Our target is ribonuclease VapC from Bacteroidia, or possibly one domain of it. The site is a patch of helices, strands and loops that mixes hydrophobic side chains with exposed backbone and acidic groups.

Here is the target: MAQGLIIVDSCVFIKAFRKDTQARNDLKNIEGRTAYSIITQLELLIGANTKTKKEAITEIFESYYGIPVNAEISKKAVQIMQTYISGQQVLSVPDCLIAATALVTGFPLLTYNTKDFNFIRGLQLFNQKDNKKK

And here is the starting design, a 91-residue minibinder: GSQFDEKFKNAKTKEELLEVFKQAIDEALKDPRKEIAGMSRQDARSEILTAGFEIMEEARKKKVLTKLSKSENEGIILKAANSILEELEKQ

Predicted structure:
């Protein structure tokens, strides 16, 4: 039975590439369900300082489901920023676009920085303990 | 399944490919109105998109989906899912 896709935030990928046990286990537990925002791929490419590292990132993400930033996601990102920037939360442009992607697709977001997202209304945060439920 | 392989191969435009994805997603869901009944719009969209992305990966493995980049196909799936959801909401 197919379960829905899960958008994985940059911090999870970064920790997994640095061999963090929890991050690697989290990615293994959702094998076949991993989606990403193109923003996350860009963030990882910025951190890659060699052509070899950039090629490895591109190859790895070919095995995941990429979600491009379309007009709807772009519009949603603007709405999120307008709603929350005056609330004195710290909301970066990448996080705003990742949140917009999750809201538009309906896919839950796996992140280790839940405080950066949990104030955004309607955004589902993925909880590994809920793998047994719908 | 395999009933869409020839349609994927023969699609020449983004518009044709969009229609093939819509048909394949609809077939994969079997009875879309019953499958997503009672779901929020967000949950229904997630189900439809999941089906579309899985169909894309299967078609890519079979090499019947080669004329556009992976990213272009992913964008078409977003459009197909929106179209399906809108049609379901009109009823």
């Amino acid at each position: 039975m197919a379960q829905g896709l899960i958008i994985v935030d940059s911090c999870v990928f970064i920790k997994a590439f640095r061999k963090d046990t929890q991050a690697r286990n989290d990615l293994k537990n959702i094998e076949g369900r991993t989606a990403y925002s193109i923003i996350t791929q860009l963030e990882l490419l910025i951190g890659a300082n060699t052509k070899t590292k950039k090629e490895a990132i591109t190859e790895i993400f070919e095995s995941y489901y990429g979600i491009p930033v379309n007009a709807e996601i772009s519009k949603k990102a603007v709405q999120i920023m307008q709603t929350y920037i005056s609330g004195q939360q710290v909301l970066s442009v990448p996080d705003c676009l990742i949140a917009a992607t999750a809201l538009v697709t309906g896919f839950p977001l796996l992140t280790y920085n839940t405080k950066d997202f949990n104030f955004i209304r309607g955004l589902q945060l993925f909880n590994q303990k809920d793998n047994k439920k719908k | 399944g395999s009933q869409f392989d020839e349609k994927f191969k023969n699609a020449k435009t983004k518009e044709e490919l969009l229609e093939v994805f819509k048909q394949a997603i609809d077939e994969a869901l079997k009875d879309p109105r019953k499958e997503i009944a009672g779901m929020s719009r967000q949950d229904a969209r997630s189900e439809i998109l999941t089906a579309g992305f899985e169909i894309m990966e299967e078609a890519r493995k079979k090499k019947v989906l080669t004329k556009l980049s992976k990213s272009e196909n992913e964008g078409i799936i977003l459009k197909a899912a929106n179209s399906i959801l809108e049609e379901l909401e009109k009823q």

The binder's fourth helix lies across the target's Leu5, Tyr65 and the stretch from Val104 to Phe107, while its fifth follows the target from Glu62 to Glu72. All structures and binding effects here are computed predictions, not laboratory measurements. Edits are always to the binder, and each variant is compared with the working design, the best so far.

We begin with Pro32→Glu, which is expected to reduce affinity sharply. This loop proline has no steady hold on the target, yet the variant cannot be placed reliably. Contacts don't explain that; perhaps proline's rigidity shapes the loop.

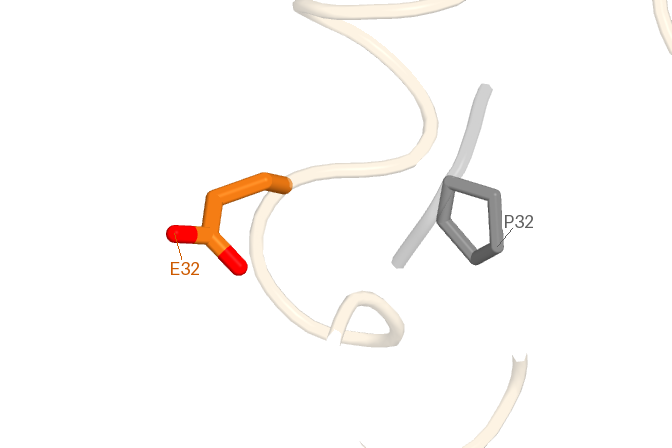
Pro32→Glu on the earlier pose, with the old side chain gray and the new one orange; target residues, blue in these close-ups, are too distant to appear. These views use one predicted model apiece and draw its polar contacts as dashes; only those that persist from model to model count as bonds in the text.

Arg45→Tyr together with Arg60→Pro is expected to reduce affinity greatly. Both arginines sit in the fourth helix and form salt bridges, Arg45 with the target's Glu72 and Arg60 with its Glu62. The variant removes both charges, puts proline in a helix, and finds no dependable binding position. We can't divide the blame.

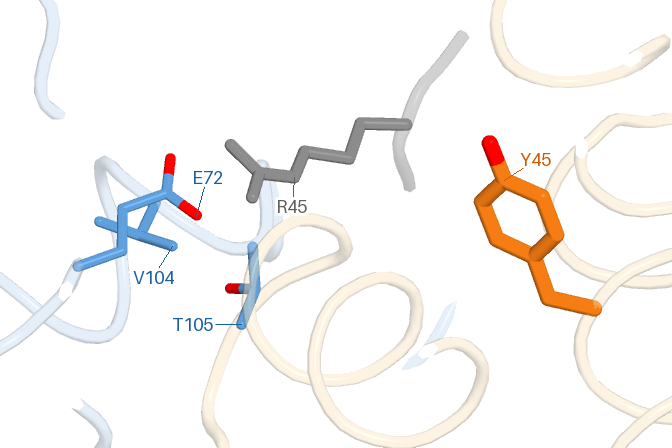
Arg45→Tyr on the earlier pose, with target Glu72, Val104 and Thr105.

Pairing Leu49→Lys with Phe53→Tyr is also expected to reduce affinity greatly. In the same helix, Leu49 rests against the target's Thr105 and Phe107, and Phe53 against its Leu5, Tyr65 and Phe107. No convincing complex emerges, plausibly because this greasy patch accommodates a charge or a hydroxyl poorly.

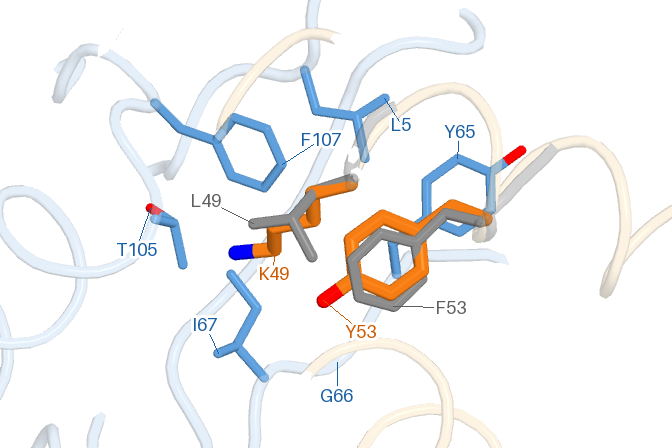
Leu49→Lys and Phe53→Tyr on the earlier pose, with target Leu5, Tyr65, Thr105 and Phe107.

Ser71→Gly, in the fifth helix, is expected to reduce affinity steeply. The serine only grazes the target's Pro68, hardly enough to explain why the binder's placement becomes uncertain. Glycine's flexibility may loosen the helix.

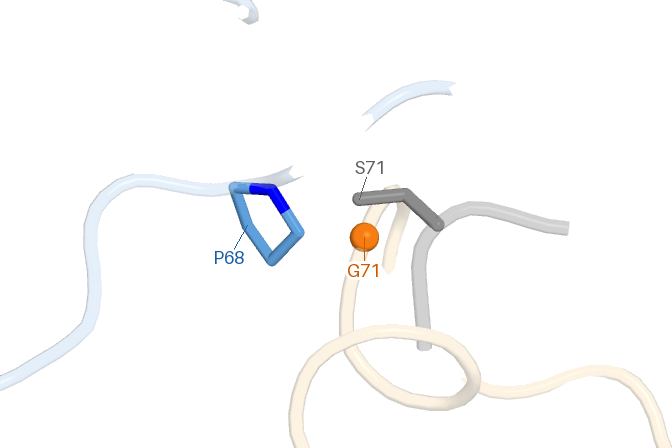
Ser71→Gly beside target Pro68.

Further along that helix, Leu78→Met is expected to enhance affinity. Leucine packs against the target's Pro68; methionine keeps that contact and reaches Ile67, which the binder's Phe53 now touches too. The longer, more flexible side chain probably fits this hydrophobic surface better. This becomes the working design.

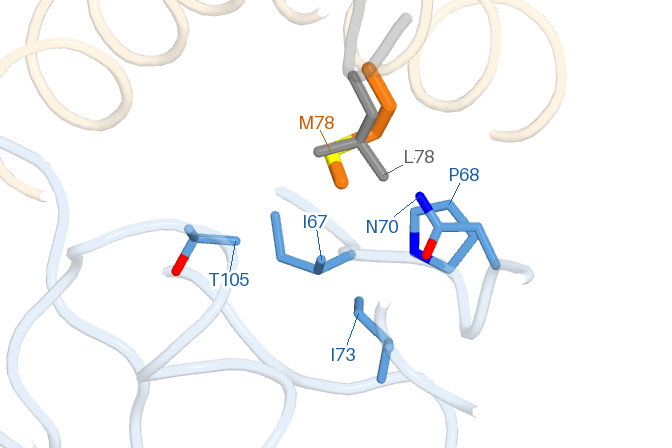
Leu78→Met with target Ile67, Pro68 and Thr105.

With Arg45→Gly, we expect affinity to be greatly reduced. Besides pairing with the target's Glu72, the arginine leans on Val104 and hydrogen-bonds to its backbone. Glycine has no side chain for any of this and may weaken the helix, and the variant has no well-defined position.

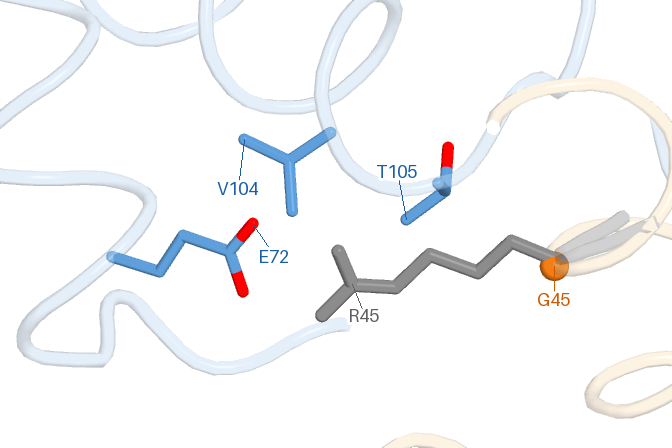
Arg45→Gly on the earlier pose, with target Glu72, Val104 and Thr105.

Asp43→Glu plus Phe53→Arg is expected to reduce affinity by a wide margin. Asp43 just brushes the target's Gln124, whereas Phe53 nestles among its Leu5, Tyr65 and Ile67. No reliable complex forms in the prediction. A charge among those hydrophobic neighbors is the likelier cause, though the pair doesn't isolate it.

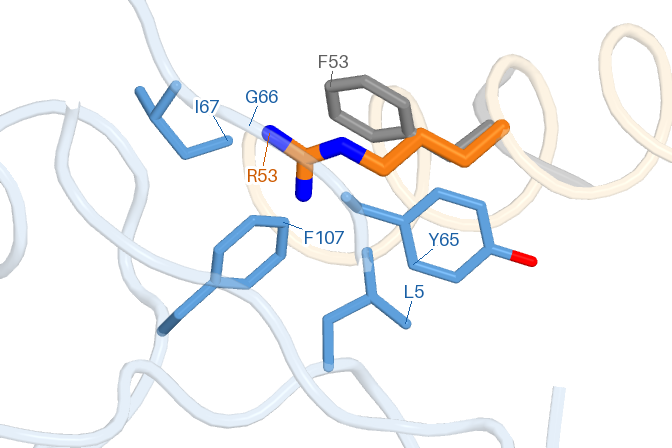
Phe53→Arg on the earlier pose, with target Leu5, Tyr65, Ile67 and Phe107.

Leu49→Gln on its own is expected to reduce affinity severely. Glutamine is similar in size to leucine, but brings a polar amide to the spot facing the target's Thr105 and Phe107, and the binder no longer settles clearly anywhere. That suggests this position needs to be nonpolar.

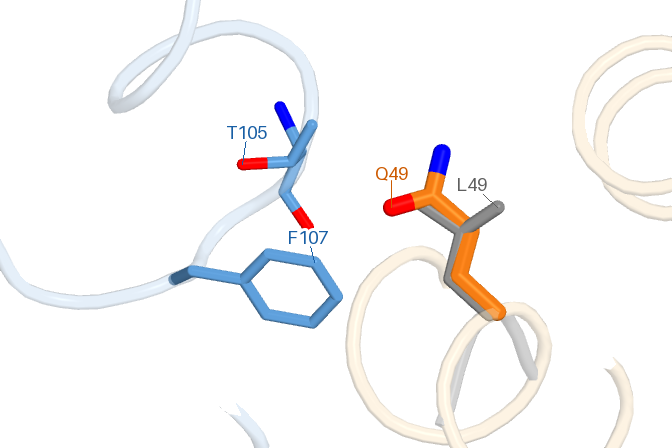
Leu49→Gln on the earlier pose, with target Thr105 and Phe107.

Gln42→Ala is expected to reduce affinity. From the fourth helix, glutamine lies against the target's Gly106 and hydrogen-bonds to the backbone of Gly122. Alanine merely skims Thr105 and Gly106, so length and a polar tip both seem useful here.

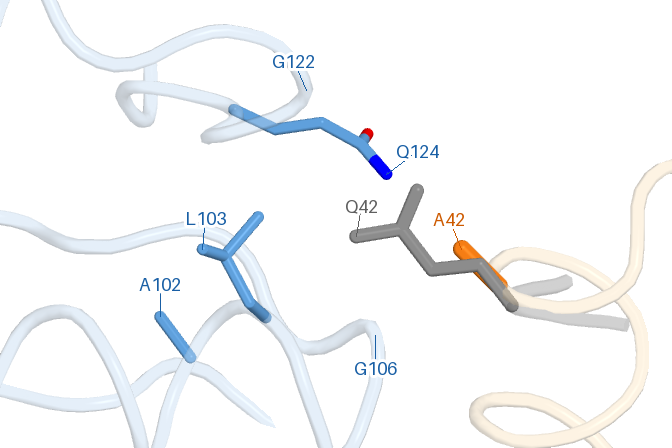
Gln42→Ala with target Leu103, Gly106, Gly122 and Gln124.

The expected effect of Glu47→Tyr, in the same helix, is reduced affinity. Glutamate lightly touches the target's Met1, and tyrosine finds no lasting partner. The binder's Met78 gains contact with the target's Thr105, so the contacts offer little explanation for the drop.

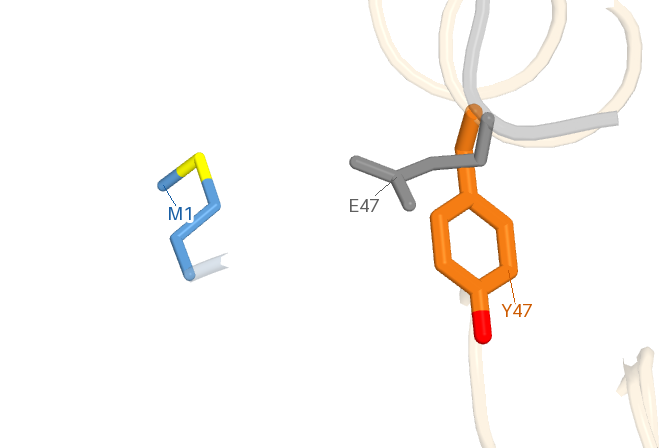
Glu47→Tyr near target Met1.

Two turns along, Glu54→His is expected to enhance affinity. Glutamate only brushes the target's Met1, while histidine lightly touches Ala2, Gln3, Leu5, Gly32 and Tyr65. These contacts are faint, but a largely neutral ring may suit that surface better than a negative charge. We carry His54 forward alongside Met78.

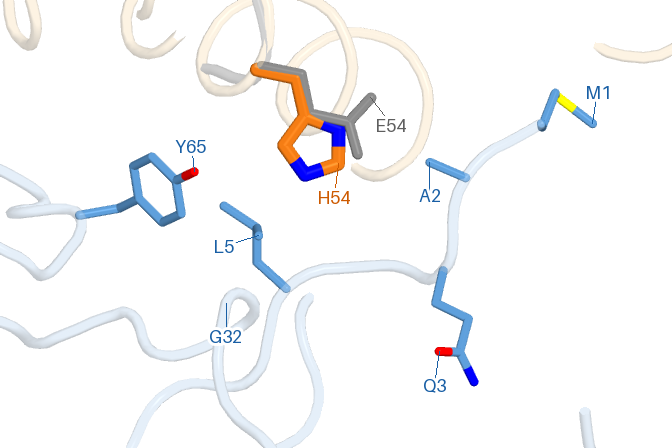
Glu54→His with target Met1, Ala2, Gln3, Leu5, Gly32 and Tyr65.

Leu49→Met combined with Glu57→Gln is expected to reduce affinity. Methionine keeps leucine's contacts with the target's Thr105 and Phe107, and glutamine stays against Tyr65 while adding a hydrogen bond to it. Other contacts shift both ways: the binder's Thr50 gains a hydrogen bond to the target's Leu5 backbone, but Arg45 slips off the target's Val104 and Phe53 off its Ile67. Either edit could be responsible, and added hydrogen bonds evidently don't guarantee a better prediction.

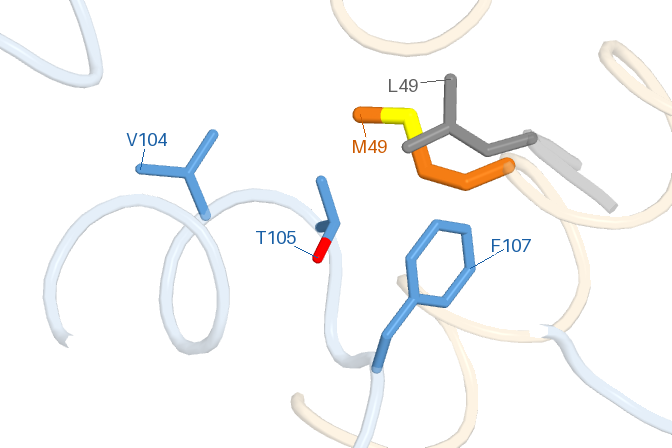
Leu49→Met with target Val104, Thr105 and Phe107.

Arg45→His is expected to leave affinity about unchanged. Histidine preserves the packing on the target's Val104 and the hydrogen bond to its backbone. It loses the salt bridge to Glu72, but the binder's Arg41 takes that over. Set beside the glycine result, this suggests position 45 needs to engage Val104, while the charge can come from a neighbor. The working design keeps Arg45.

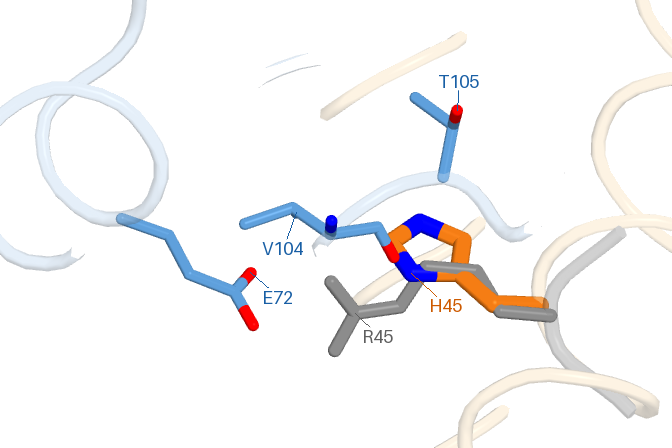
Arg45→His with target Glu72, Val104 and Thr105.

Glu74→Pro is expected to reduce affinity drastically. This fifth-helix glutamate lies against the target's Gly66 and hydrogen-bonds to its backbone. Proline cannot offer that side-chain bond and probably distorts the helix, and the binding position becomes unclear.

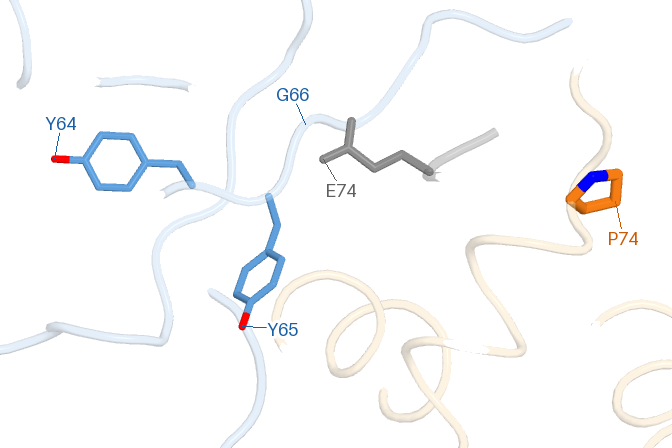
Glu74→Pro on the earlier pose, with target Tyr64, Tyr65 and Gly66.

For Ser46→Ala, the expectation is reduced affinity. Alanine retains the backbone-to-backbone hydrogen bond with the target's Thr105 and the packing on Gly106 and Phe107, so local contacts don't explain it. Amid gains and losses elsewhere, the binder's Gln42 gives up hydrogen bonds to the target's Leu103 and Gln124. Serine may help seat this end of the fourth helix.

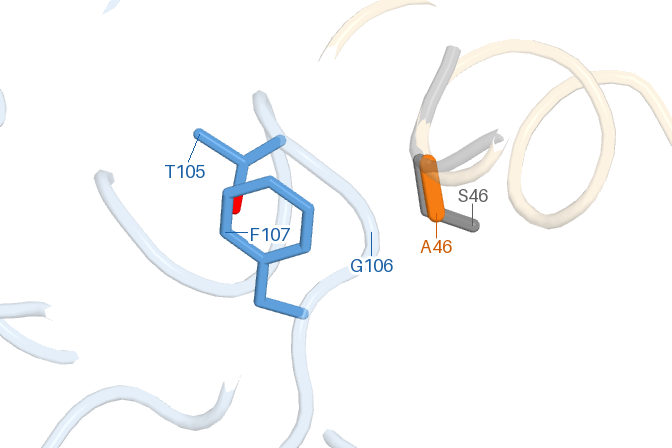
Ser46→Ala with target Thr105, Gly106 and Phe107.

Glu57→Met together with Lys62→Ala is expected to enhance affinity. Methionine keeps glutamate's contact with the target's Tyr65 and extends to Ser63, and the binder's His54 now packs against Tyr65 as well, though Gln42 and Phe53 lose some contact. The binder's position 62 has no steady partner before or after. A nonpolar side chain beside the tyrosine ring is a plausible benefit, but neither edit is tested alone. Both join the working design.

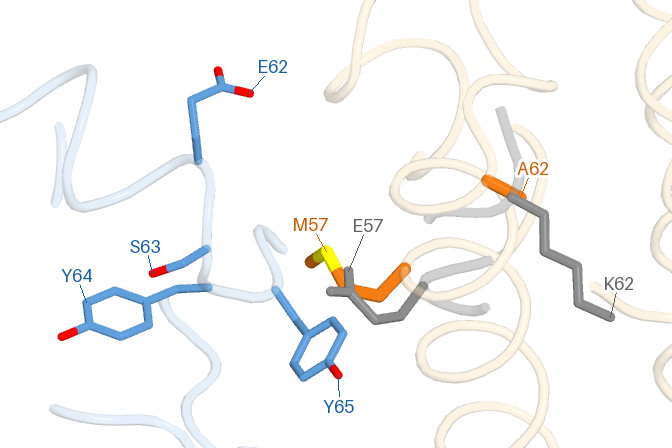
Glu57→Met and Lys62→Ala with target Glu62, Ser63, Tyr64 and Tyr65.

Glu74→Ile is expected to reduce affinity greatly. Isoleucine touches the target's Tyr65 but abandons Gly66 and its backbone hydrogen bond. Despite some new contacts elsewhere, the binder's Arg60 loses its salt bridge to the target's Glu62, and His54 and Met57 lose packing. Together with the proline result, this points to the Gly66 hydrogen bond as an anchor.

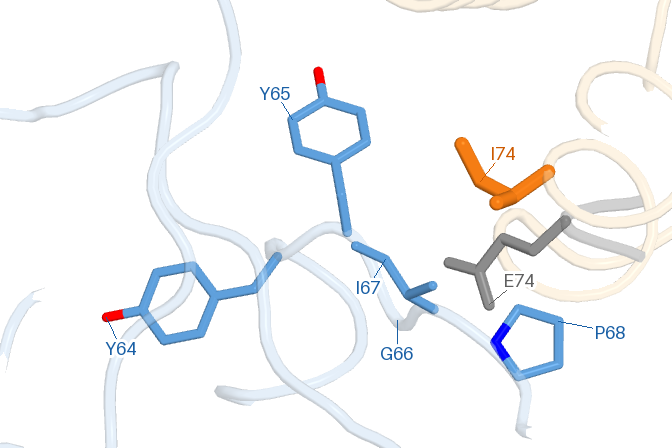
Glu74→Ile with target Tyr65, Gly66, Ile67 and Pro68.

The best design overall therefore carries Leu78→Met, Glu54→His, Glu57→Met and Lys62→Ala. It is expected to have much higher affinity than the start, and its interface is predicted with confidence.

Here is its sequence: GSQFDEKFKNAKTKEELLEVFKQAIDEALKDPRKEIAGMSRQDARSEILTAGFHIMMEARKAKVLTKLSKSENEGIIMKAANSILEELEKQ

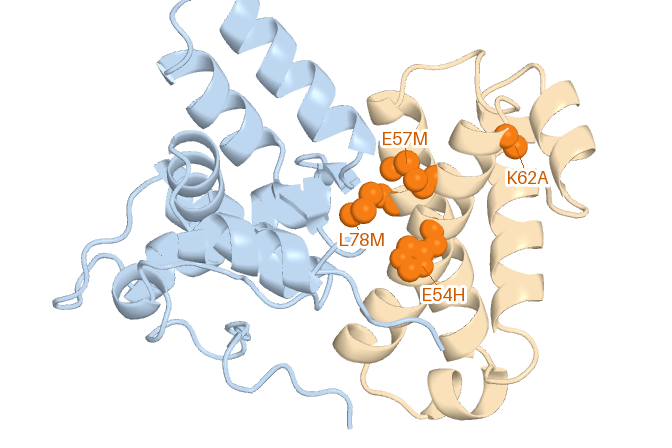
The final complex, with the target pale blue, the binder pale orange and the side chains that differ from the start as orange spheres.

So what does this target want from a binder? The predictions favor a hydrophobic center, with Leu49 against the target's Thr105 and Phe107, and Phe53 against its Leu5 and Tyr65. Around that, they favor methionine at 78 to reach the target's Ile67 and Pro68, and histidine at 54 beside its Leu5 and Tyr65. Methionine at 57 also fits, with the caveat that it arrives alongside Ala62.

They also favor polar side chains that meet the target's exposed backbone: Glu74 at Gly66, Gln42 near Leu103 and Gly106, and arginine or histidine at 45 against Val104. The best design keeps Ser46 close to the target's Thr105, and answers the target's Glu72 and Glu62 with Arg45 and Arg60.

What they disfavor is polarity or charge in the hydrophobic center, glycine or proline in the binding helices, and trading the hydrogen bond at 74 for hydrophobic bulk. Even lightly engaged residues, such as the binder's Pro32 and Glu47, fare better unchanged than with the replacements tried.